Researcher: The target is an HTH-type transcriptional regulator from Fulvivirga, or possibly one domain of it. What is the site like?

Modeller: It is mostly helical, with aromatic and aliphatic side chains alongside several lysines and arginines. Every structure and binding effect here is a computational prediction, not a measurement.

Researcher: The target sequence is: MQFDEAKEEFIKNWGALGTSWGINKTVAQIFALLMISPRELSVEEIMEELQISRGNVSMNLRTLIDWGLVYKTTHKGERKEYFYCERDIWAVTRKVAEVRKNREIQPVVKVLEQVSQLEGKETEETKEFKRVMNELLEVVRTTDQTLTYFINSDRTWVSKTILEFLKNKKG

The starting minibinder, 72 residues with two helices, is: NKDSIIEILKFLISEMKFPIEFQESLVKIYKKMIESDDSDEYEDIYDEAKDSLDELKDFYDELIEMLDEIEN

Folding the sequences together gives this model.
Amino acid sequence: MQFDEAKEEFIKNWGALGTSWGINKTVAQIFALLMISPRELSVEEIMEELQISRGNVSMNLRTLIDWGLVYKTTHKGERKEYFYCERDIWAVTRKVAEVRKNREIQPVVKVLEQVSQLEGKETEETKEFKRVMNELLEVVRTTDQTLTYFINSDRTWVSKTILEFLKNKKG
Amino acid sequence: NKDSIIEILKFLISEMKFPIEFQESLVKIYKKMIESDDSDEYEDIYDEAKDSLDELKDFYDELIEMLDEIEN
Repeated sequence: MQFDEAKEEFIKNWGALGTSWGINKTVAQIFALLMISPRELSVEEIMEELQISRGNVSMNLRTLIDWGLVYKTTHKGERKEYFYCERDIWAVTRKVAEVRKNREIQPVVKVLEQVSQLEGKETEETKEFKRVMNELLEVVRTTDQTLTYFINSDRTWVSKTILEFLKNKKG
Repeated sequence: NKDSIIEILKFLISEMKFPIEFQESLVKIYKKMIESDDSDEYEDIYDEAKDSLDELKDFYDELIEMLDEIEN
């Protein structure tokens, strides 16, 4: 298999795998392209490699930059912008974990906050409902804060903290 | 509390699957790049990718062990 064929297959497969992980196909393909490229790429180079429009590239690059996975640079004496990706896989892992946590947990928090503020005549049923919803909201908020803390913590510290907890539990 | 630690471990284990699969694919493609080109540029990247994959797998295995211990 020639290199160009292997490159195309890798990018195609990562587009599909990204979708299975809930990541936009083009976002995953741009990231994969940047990871296997030995140098930073311009928008025009990404357009050519992926055969997509400038608007599509620019939109998905913005997503990757907002996630902290892609960086923008320029060369001395040039106005043209070039892009490269985060290559520290641990930093990538943390940033992807944060994006997924926010996507999965924040909507639940919003719904629970809304339903805990129900208006209308208070009955014993609505009081009990609000009480239960507020208890769930507290659990979800605590979980969200704890996950955010661990995601942004050093890997060694995370392992040590969990191990210390397990030691206290098992004895 | 115990339920919170279990949920944190399950979340971290789930999140490790993506970078492991990605890094496994990178190792494969870098190996093919070396085979198709005599450039030394890809050899260093390949070695780094393999080392990173080993680190990811070690941490994943550690998380699995921690979860098994707390659930038993």

Each change is made on the baseline, meaning the best design so far. Is Glu55Phe, in the binder's second helix, expected to enhance or reduce affinity?

Modeller: It is expected to reduce it. Binder Glu55 hydrogen-bonds to target Trp90, and with phenylalanine the binder cannot be placed reliably. The ring may be a poor substitute because it adds bulk and cannot make that bond. The starting design remains the baseline.

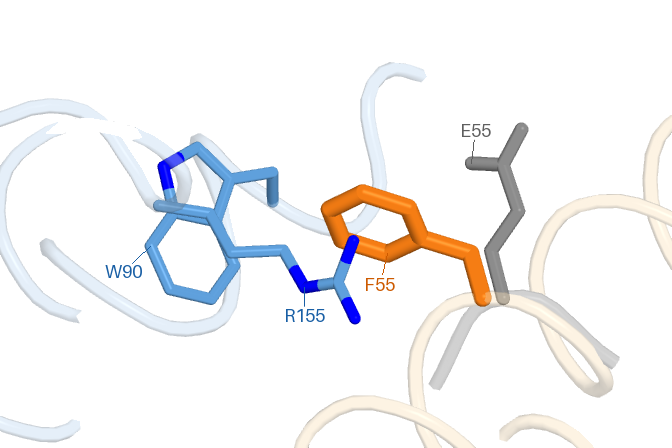
Glu55Phe, with the old side chain gray, the new one orange, and target Trp90 and Arg155 blue. Throughout, dashed lines are the polar contacts of just the one model drawn; a bond that most other predictions lack is treated as absent in the text.

Researcher: Does Phe18Pro, in the first helix, leave binding unchanged?

Modeller: Yes, predicted binding is about the same. Phenylalanine rests against target Trp14, Trp21 and Val96, while proline keeps only Trp21. Binder Tyr42 and Phe59 gain contacts with target Pro38 and Val158, respectively, which may compensate. The change is not kept.

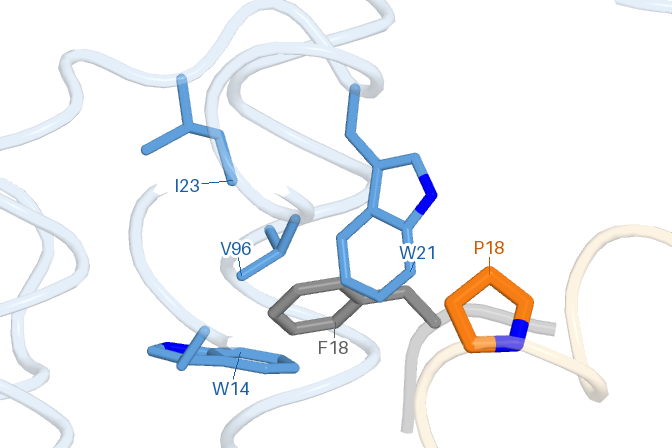
Phe18Pro with target Trp14, Trp21, Ile23 and Val96.

Researcher: Will Phe22Tyr, in the same helix, let the binder engage the target more strongly?

Modeller: No, less strongly, by prediction. Binder Phe22 sits among target Phe10, Trp14, Phe31 and Met35, and the tyrosine design has no dependable binding arrangement. A hydroxyl is probably costly to bury in such greasy surroundings, so phenylalanine stays.

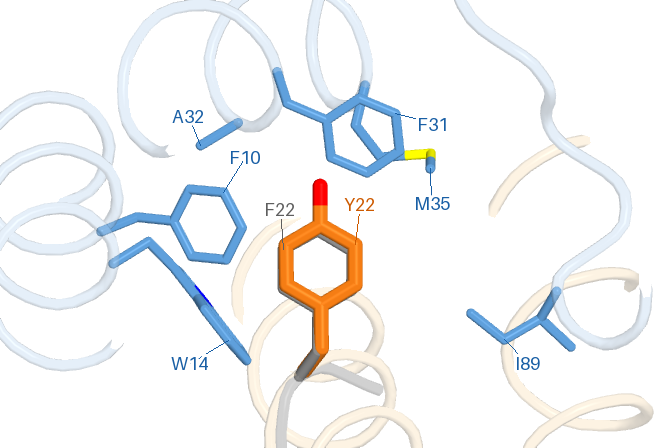
Phe22Tyr with target Phe10, Trp14, Phe31 and Met35.

Researcher: What happens to binding with Met66Glu, in the second helix?

Modeller: It is predicted to stay put. Methionine lies against target Ser159, Ile162, Leu163 and Leu166, whereas glutamate forms a salt bridge with target Lys167. Binder Leu9, Phe59 and Ile70 also lose some packing. The charge pair may offset those losses, and the baseline stands.

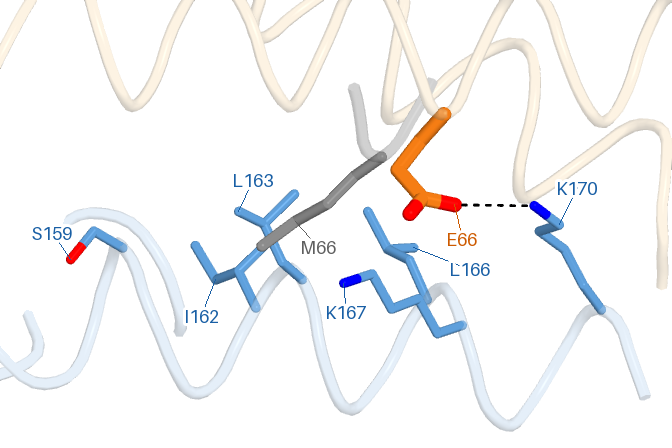
Met66Glu with target Ser159, Ile162, Leu163, Leu166 and Lys167.

Researcher: Rate Met33Lys, in the first helix: helps, hurts, or neutral?

Modeller: It helps predicted binding. Both side chains lean on target Phe3, so the contacts do not explain the gain. Lysine may cover the ring with its carbon chain while offering a charged tip to water. Lys33 joins the baseline.

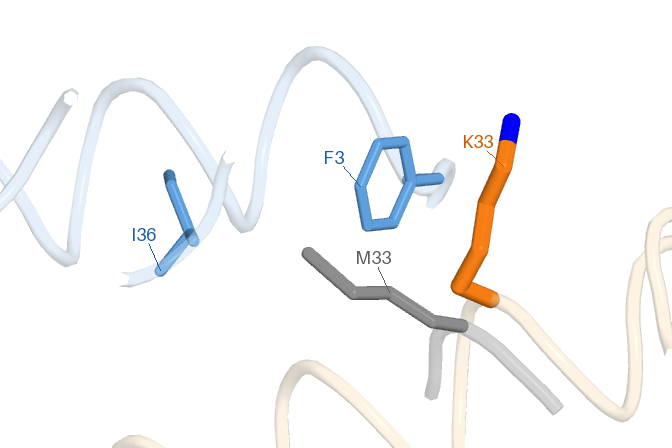
Met33Lys with target Phe3 and Ile36.

Researcher: Are Phe59Leu and Ile70Met together, both in the second helix, expected to enhance or reduce affinity?

Modeller: They are expected to reduce it. In the baseline, Phe59 meets target Trp90 and Arg155, and Ile70 meets target Leu166. With both replaced, the binder's placement becomes uncertain. Losing the aromatic face or the branched side chain could matter, but this design cannot separate the two. Neither change is kept.

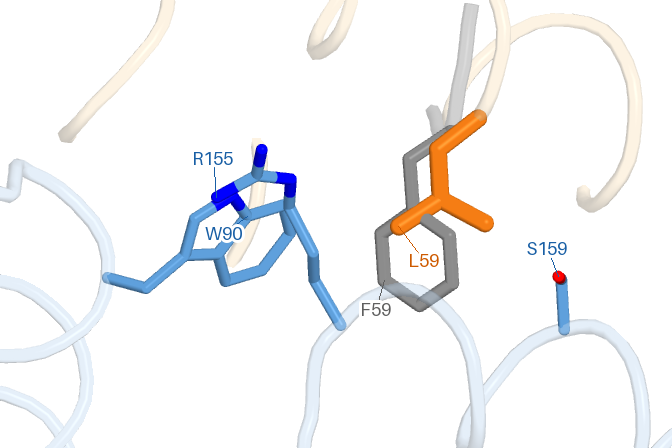
Phe59Leu with target Trp90, Arg155 and Ser159.

Researcher: Does Phe18Met leave binding unchanged?

Modeller: Yes, essentially unchanged in the prediction. Methionine preserves the contacts with target Trp14, Trp21 and Val96, though not the one this baseline makes with target Val92. Binder Glu55 gains packing against target Trp90, while binder Glu69 loses its salt bridge to target Lys170. As with proline, the ring seems dispensable, but nothing is gained and Phe18 stays.

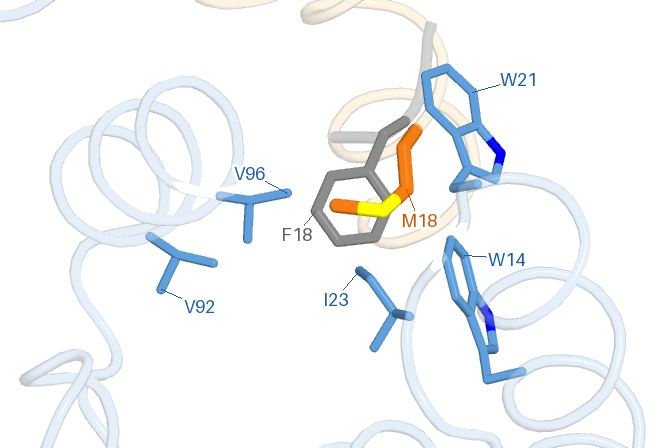
Phe18Met with target Trp14, Trp21, Val92 and Val96.

Researcher: Will Glu69Phe, near the binder's C-terminus, let it engage the target more strongly?

Modeller: No, weaker binding is predicted. Glutamate pairs with target Lys170, and the phenylalanine design yields no trustworthy complex. A large uncharged ring may suit this basic neighbourhood poorly. The salt bridge alone may not explain it, since Phe18Met loses that without an evident cost. Glu69 stays.

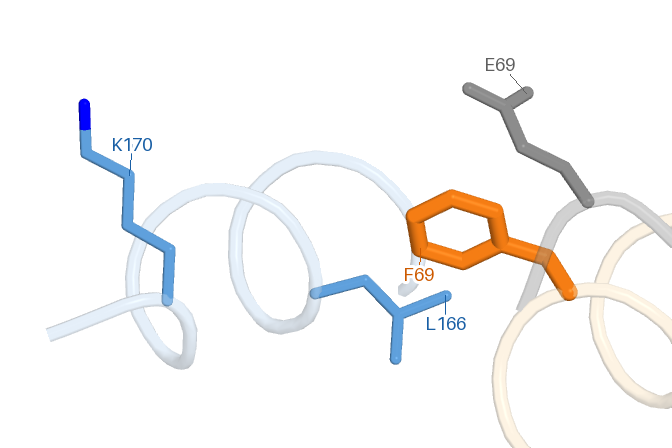
Glu69Phe with target Leu166 and Lys170.

Researcher: What happens to binding in the Phe59His design?

Modeller: It is predicted to fall sharply. Phenylalanine lies against target Trp90 and Arg155, but with histidine no reliable placement emerges. The smaller, more polar ring probably fits less well against the indole and the arginine. This time position 59 changes alone, so the loss belongs to it. The baseline keeps Phe59.

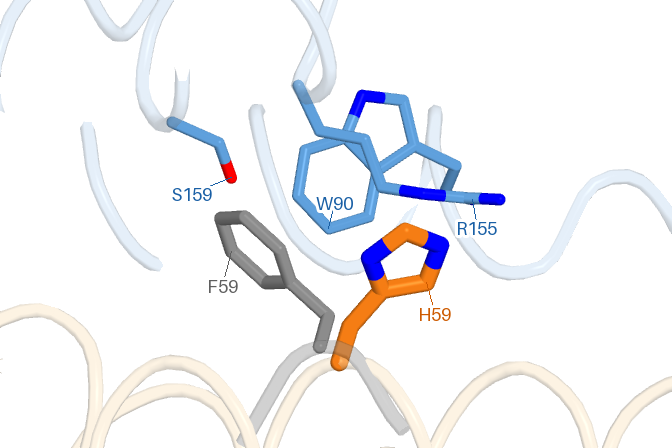
Phe59His with target Trp90, Arg155 and Ser159.

Researcher: How does Phe11Val, in the first helix, rate: helpful, harmful, or neutral?

Modeller: Helpful, as modelled. Phenylalanine reaches target Ala97, Lys101, Leu147 and Ile151, while valine sits against target Thr143, Thr146 and Leu147. Neighbouring binder Leu12 now meets target Thr146, Phe150 and Val158, although binder Ile8 and Glu15 give up some packing. The smaller side chain may let this stretch of helix settle more snugly. Val11 is carried forward.

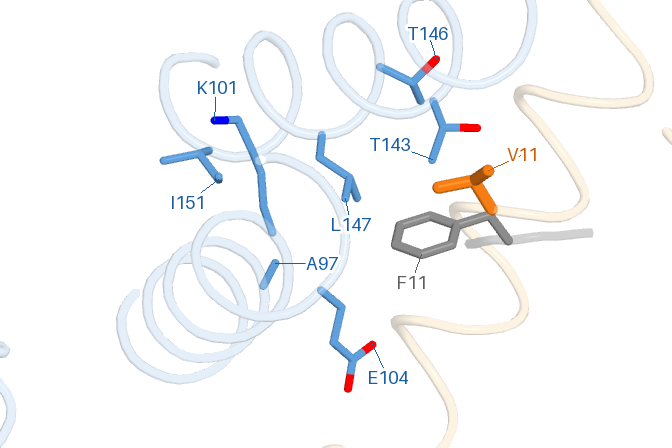
Phe11Val with target Ala97, Lys101, Thr143, Thr146, Leu147 and Ile151.

Researcher: Is Leu9Thr with Lys33Ile, both in the first helix, expected to raise or lower affinity?

Modeller: It is expected to lower it. Leu9 rests against target Ile162, which threonine only grazes, while Ile33 keeps lysine's contact with target Phe3. Other contacts rearrange: binder Glu21 and Ser25 gain packing, and binder Phe22, Ile29 and Lys32 lose some. Poorer hydrophobic cover at position 9 is a plausible cause, but either change could contribute. Both are dropped.

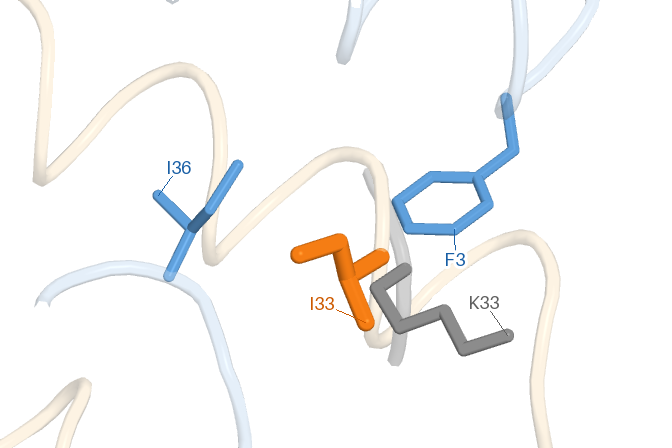
Lys33Ile with target Phe3 and Ile36.

Researcher: Does Leu9Arg leave binding unchanged?

Modeller: No, predicted binding goes down. Arginine loses leucine's contact with target Ile162 and finds no lasting partner. The binder shifts, parting its Ile5 from target Phe165 and its Leu12 from target Phe150 and Val158. This hydrophobic patch seems ill suited to a long, charged side chain. Leu9 stays.

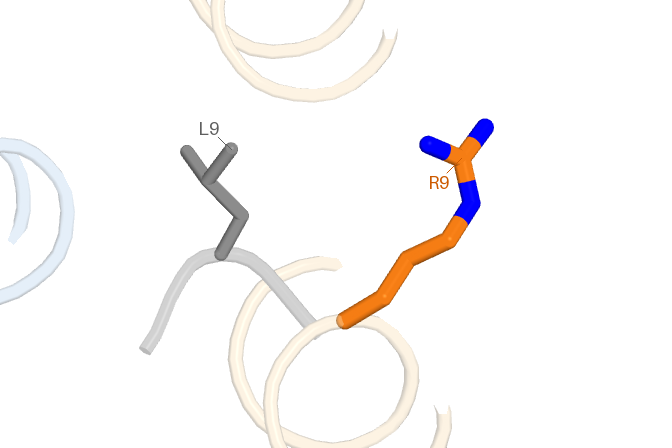
Leu9Arg, with the old binder laid onto the new pose and no target residue close enough to draw.

Researcher: Will Ser36Glu, late in the first helix, let the binder engage more strongly?

Modeller: Yes, stronger binding is predicted. Serine only brushes target Phe3, whereas glutamate lies against target Gln2 and Phe3 and hydrogen-bonds to the latter's backbone. Its extra reach probably makes that bond possible. Elsewhere, binder Glu7 picks up target Thr142, and binder Ile45 picks up target Arg87. Glu36 enters the baseline.

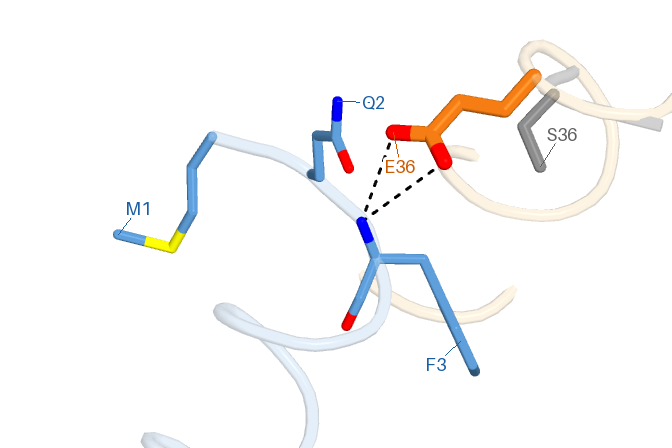
Ser36Glu with target Met1, Gln2 and Phe3.

Researcher: What happens to binding with Glu43Arg, early in the second helix?

Modeller: It is predicted to go down. Neither side chain touches the target consistently, so direct contacts offer no explanation. Binder Leu26, Tyr42 and Ile45 lose packing while binder Glu55 gains some, which may reflect an indirect effect of reversing the charge. Glu43 stays.

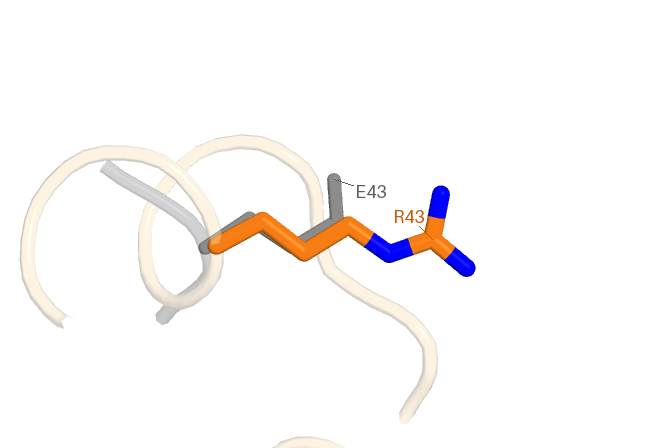
Glu43Arg, with no target residue close enough to draw.

Researcher: Rate Glu7Ile with Tyr30Leu, both in the first helix: helps, hurts, or neutral?

Modeller: The pair helps, by prediction. Ile7 keeps glutamate's contact with target Thr142 and adds target Val139, a natural partner for a branched hydrocarbon. Tyr30 hydrogen-bonds to target Arg87 and the backbone of target Met35, and rests on target Ile36. Leucine gives up those bonds and only skims Ile36.

Meanwhile, binder Phe22, Ile29 and Ile45 gain contacts with target Ala32, Ala6 and Ile36, respectively. Better nonpolar packing may outweigh the lost bonds, but neither change can be credited alone. Both are carried forward.

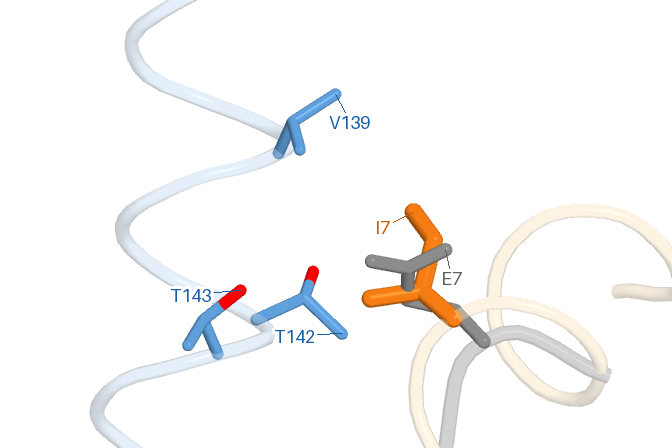
Glu7Ile with target Val139, Thr142 and Thr143.

Researcher: Is Lys32Ile in the first helix, with Glu41Asp in the loop, expected to enhance or reduce affinity?

Modeller: It is expected to do neither. Lysine lies along target Met1 and Gln2 and hydrogen-bonds to the Met1 backbone, while isoleucine meets target Phe3 instead. Either acid at position 41 touches target Pro38. The exchanges may roughly balance, and the baseline stands.

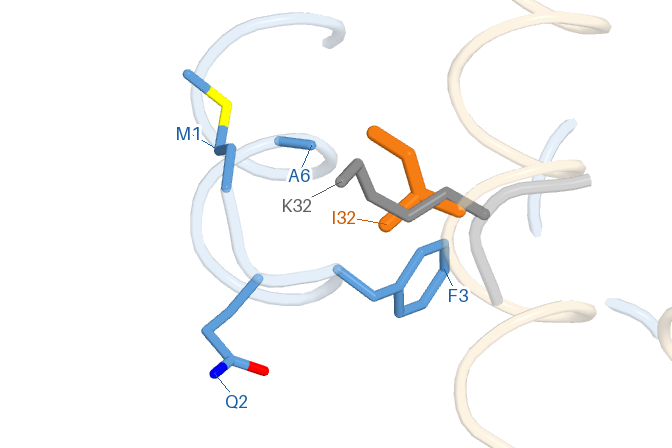
Lys32Ile with target Met1, Gln2, Phe3 and Ala6.

Researcher: Does Ile45Leu, in the second helix, leave binding unchanged?

Modeller: Yes, computed binding is much the same. Both isomers contact target Ile36 and Pro38, but leucine trades target Arg87 for Ser37, and binder Glu48 forms a salt bridge with that arginine. Either shape appears to fit, and Ile45 stays.

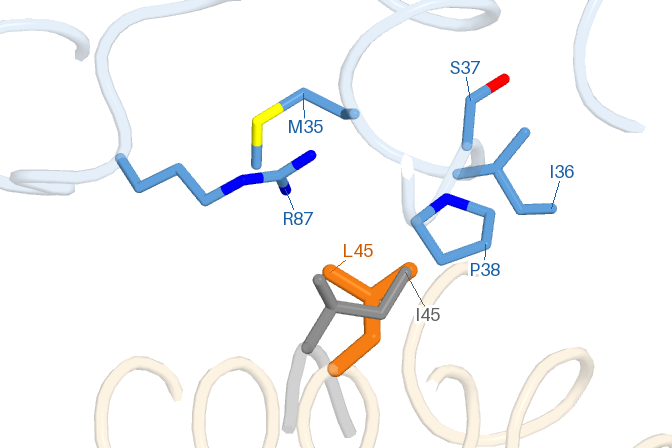
Ile45Leu with target Ile36, Ser37, Pro38 and Arg87.

Researcher: Which design is best overall?

Modeller: The one carrying Glu7Ile, Phe11Val, Tyr30Leu, Met33Lys and Ser36Glu. It is predicted to bind far better than the start, and its interface is modelled with confidence.

Its sequence is: NKDSIIIILKVLISEMKFPIEFQESLVKILKKKIEEDDSDEYEDIYDEAKDSLDELKDFYDELIEMLDEIEN

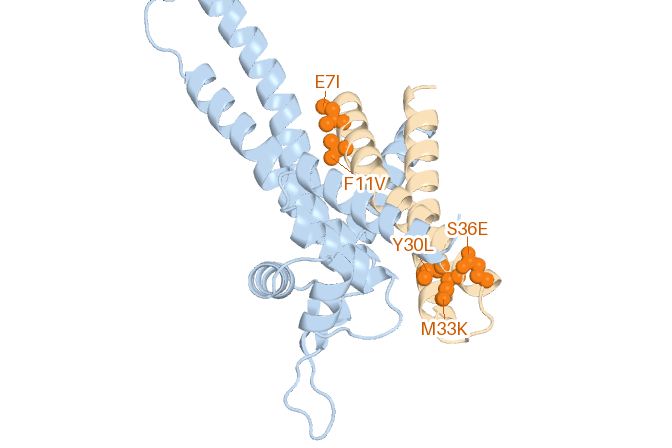
The final complex, with the target pale blue, the binder pale orange, and side chains that differ from the start as orange spheres.

Researcher: What does this target want from a binder?

Modeller: The predictions favor a long hydrophobic face with well-fitted side chains. They prefer phenylalanine at binder position 22, among target Phe10, Trp14, Phe31 and Met35, and at position 59, against target Trp90 and Arg155. Early in the first helix they favor aliphatic residues: Leu9 against target Ile162, and a compact Val11 against target Thr143, Thr146 and Leu147. Binder Ile7 and Leu30 are supported only as a pair.

Around target Phe3, they favor long, charged side chains, with binder Lys33 on the ring and Glu36 reaching the backbone. Binder positions 18, 45 and 66 tolerate the substitutions tried, as do 32 and 41 together.

They argue against adding polarity at binder positions 9, 22 and especially 59, against replacing binder Glu55 or Glu69 with phenylalanine, and against reversing the charge of binder Glu43, even though it has no consistent partner on the target.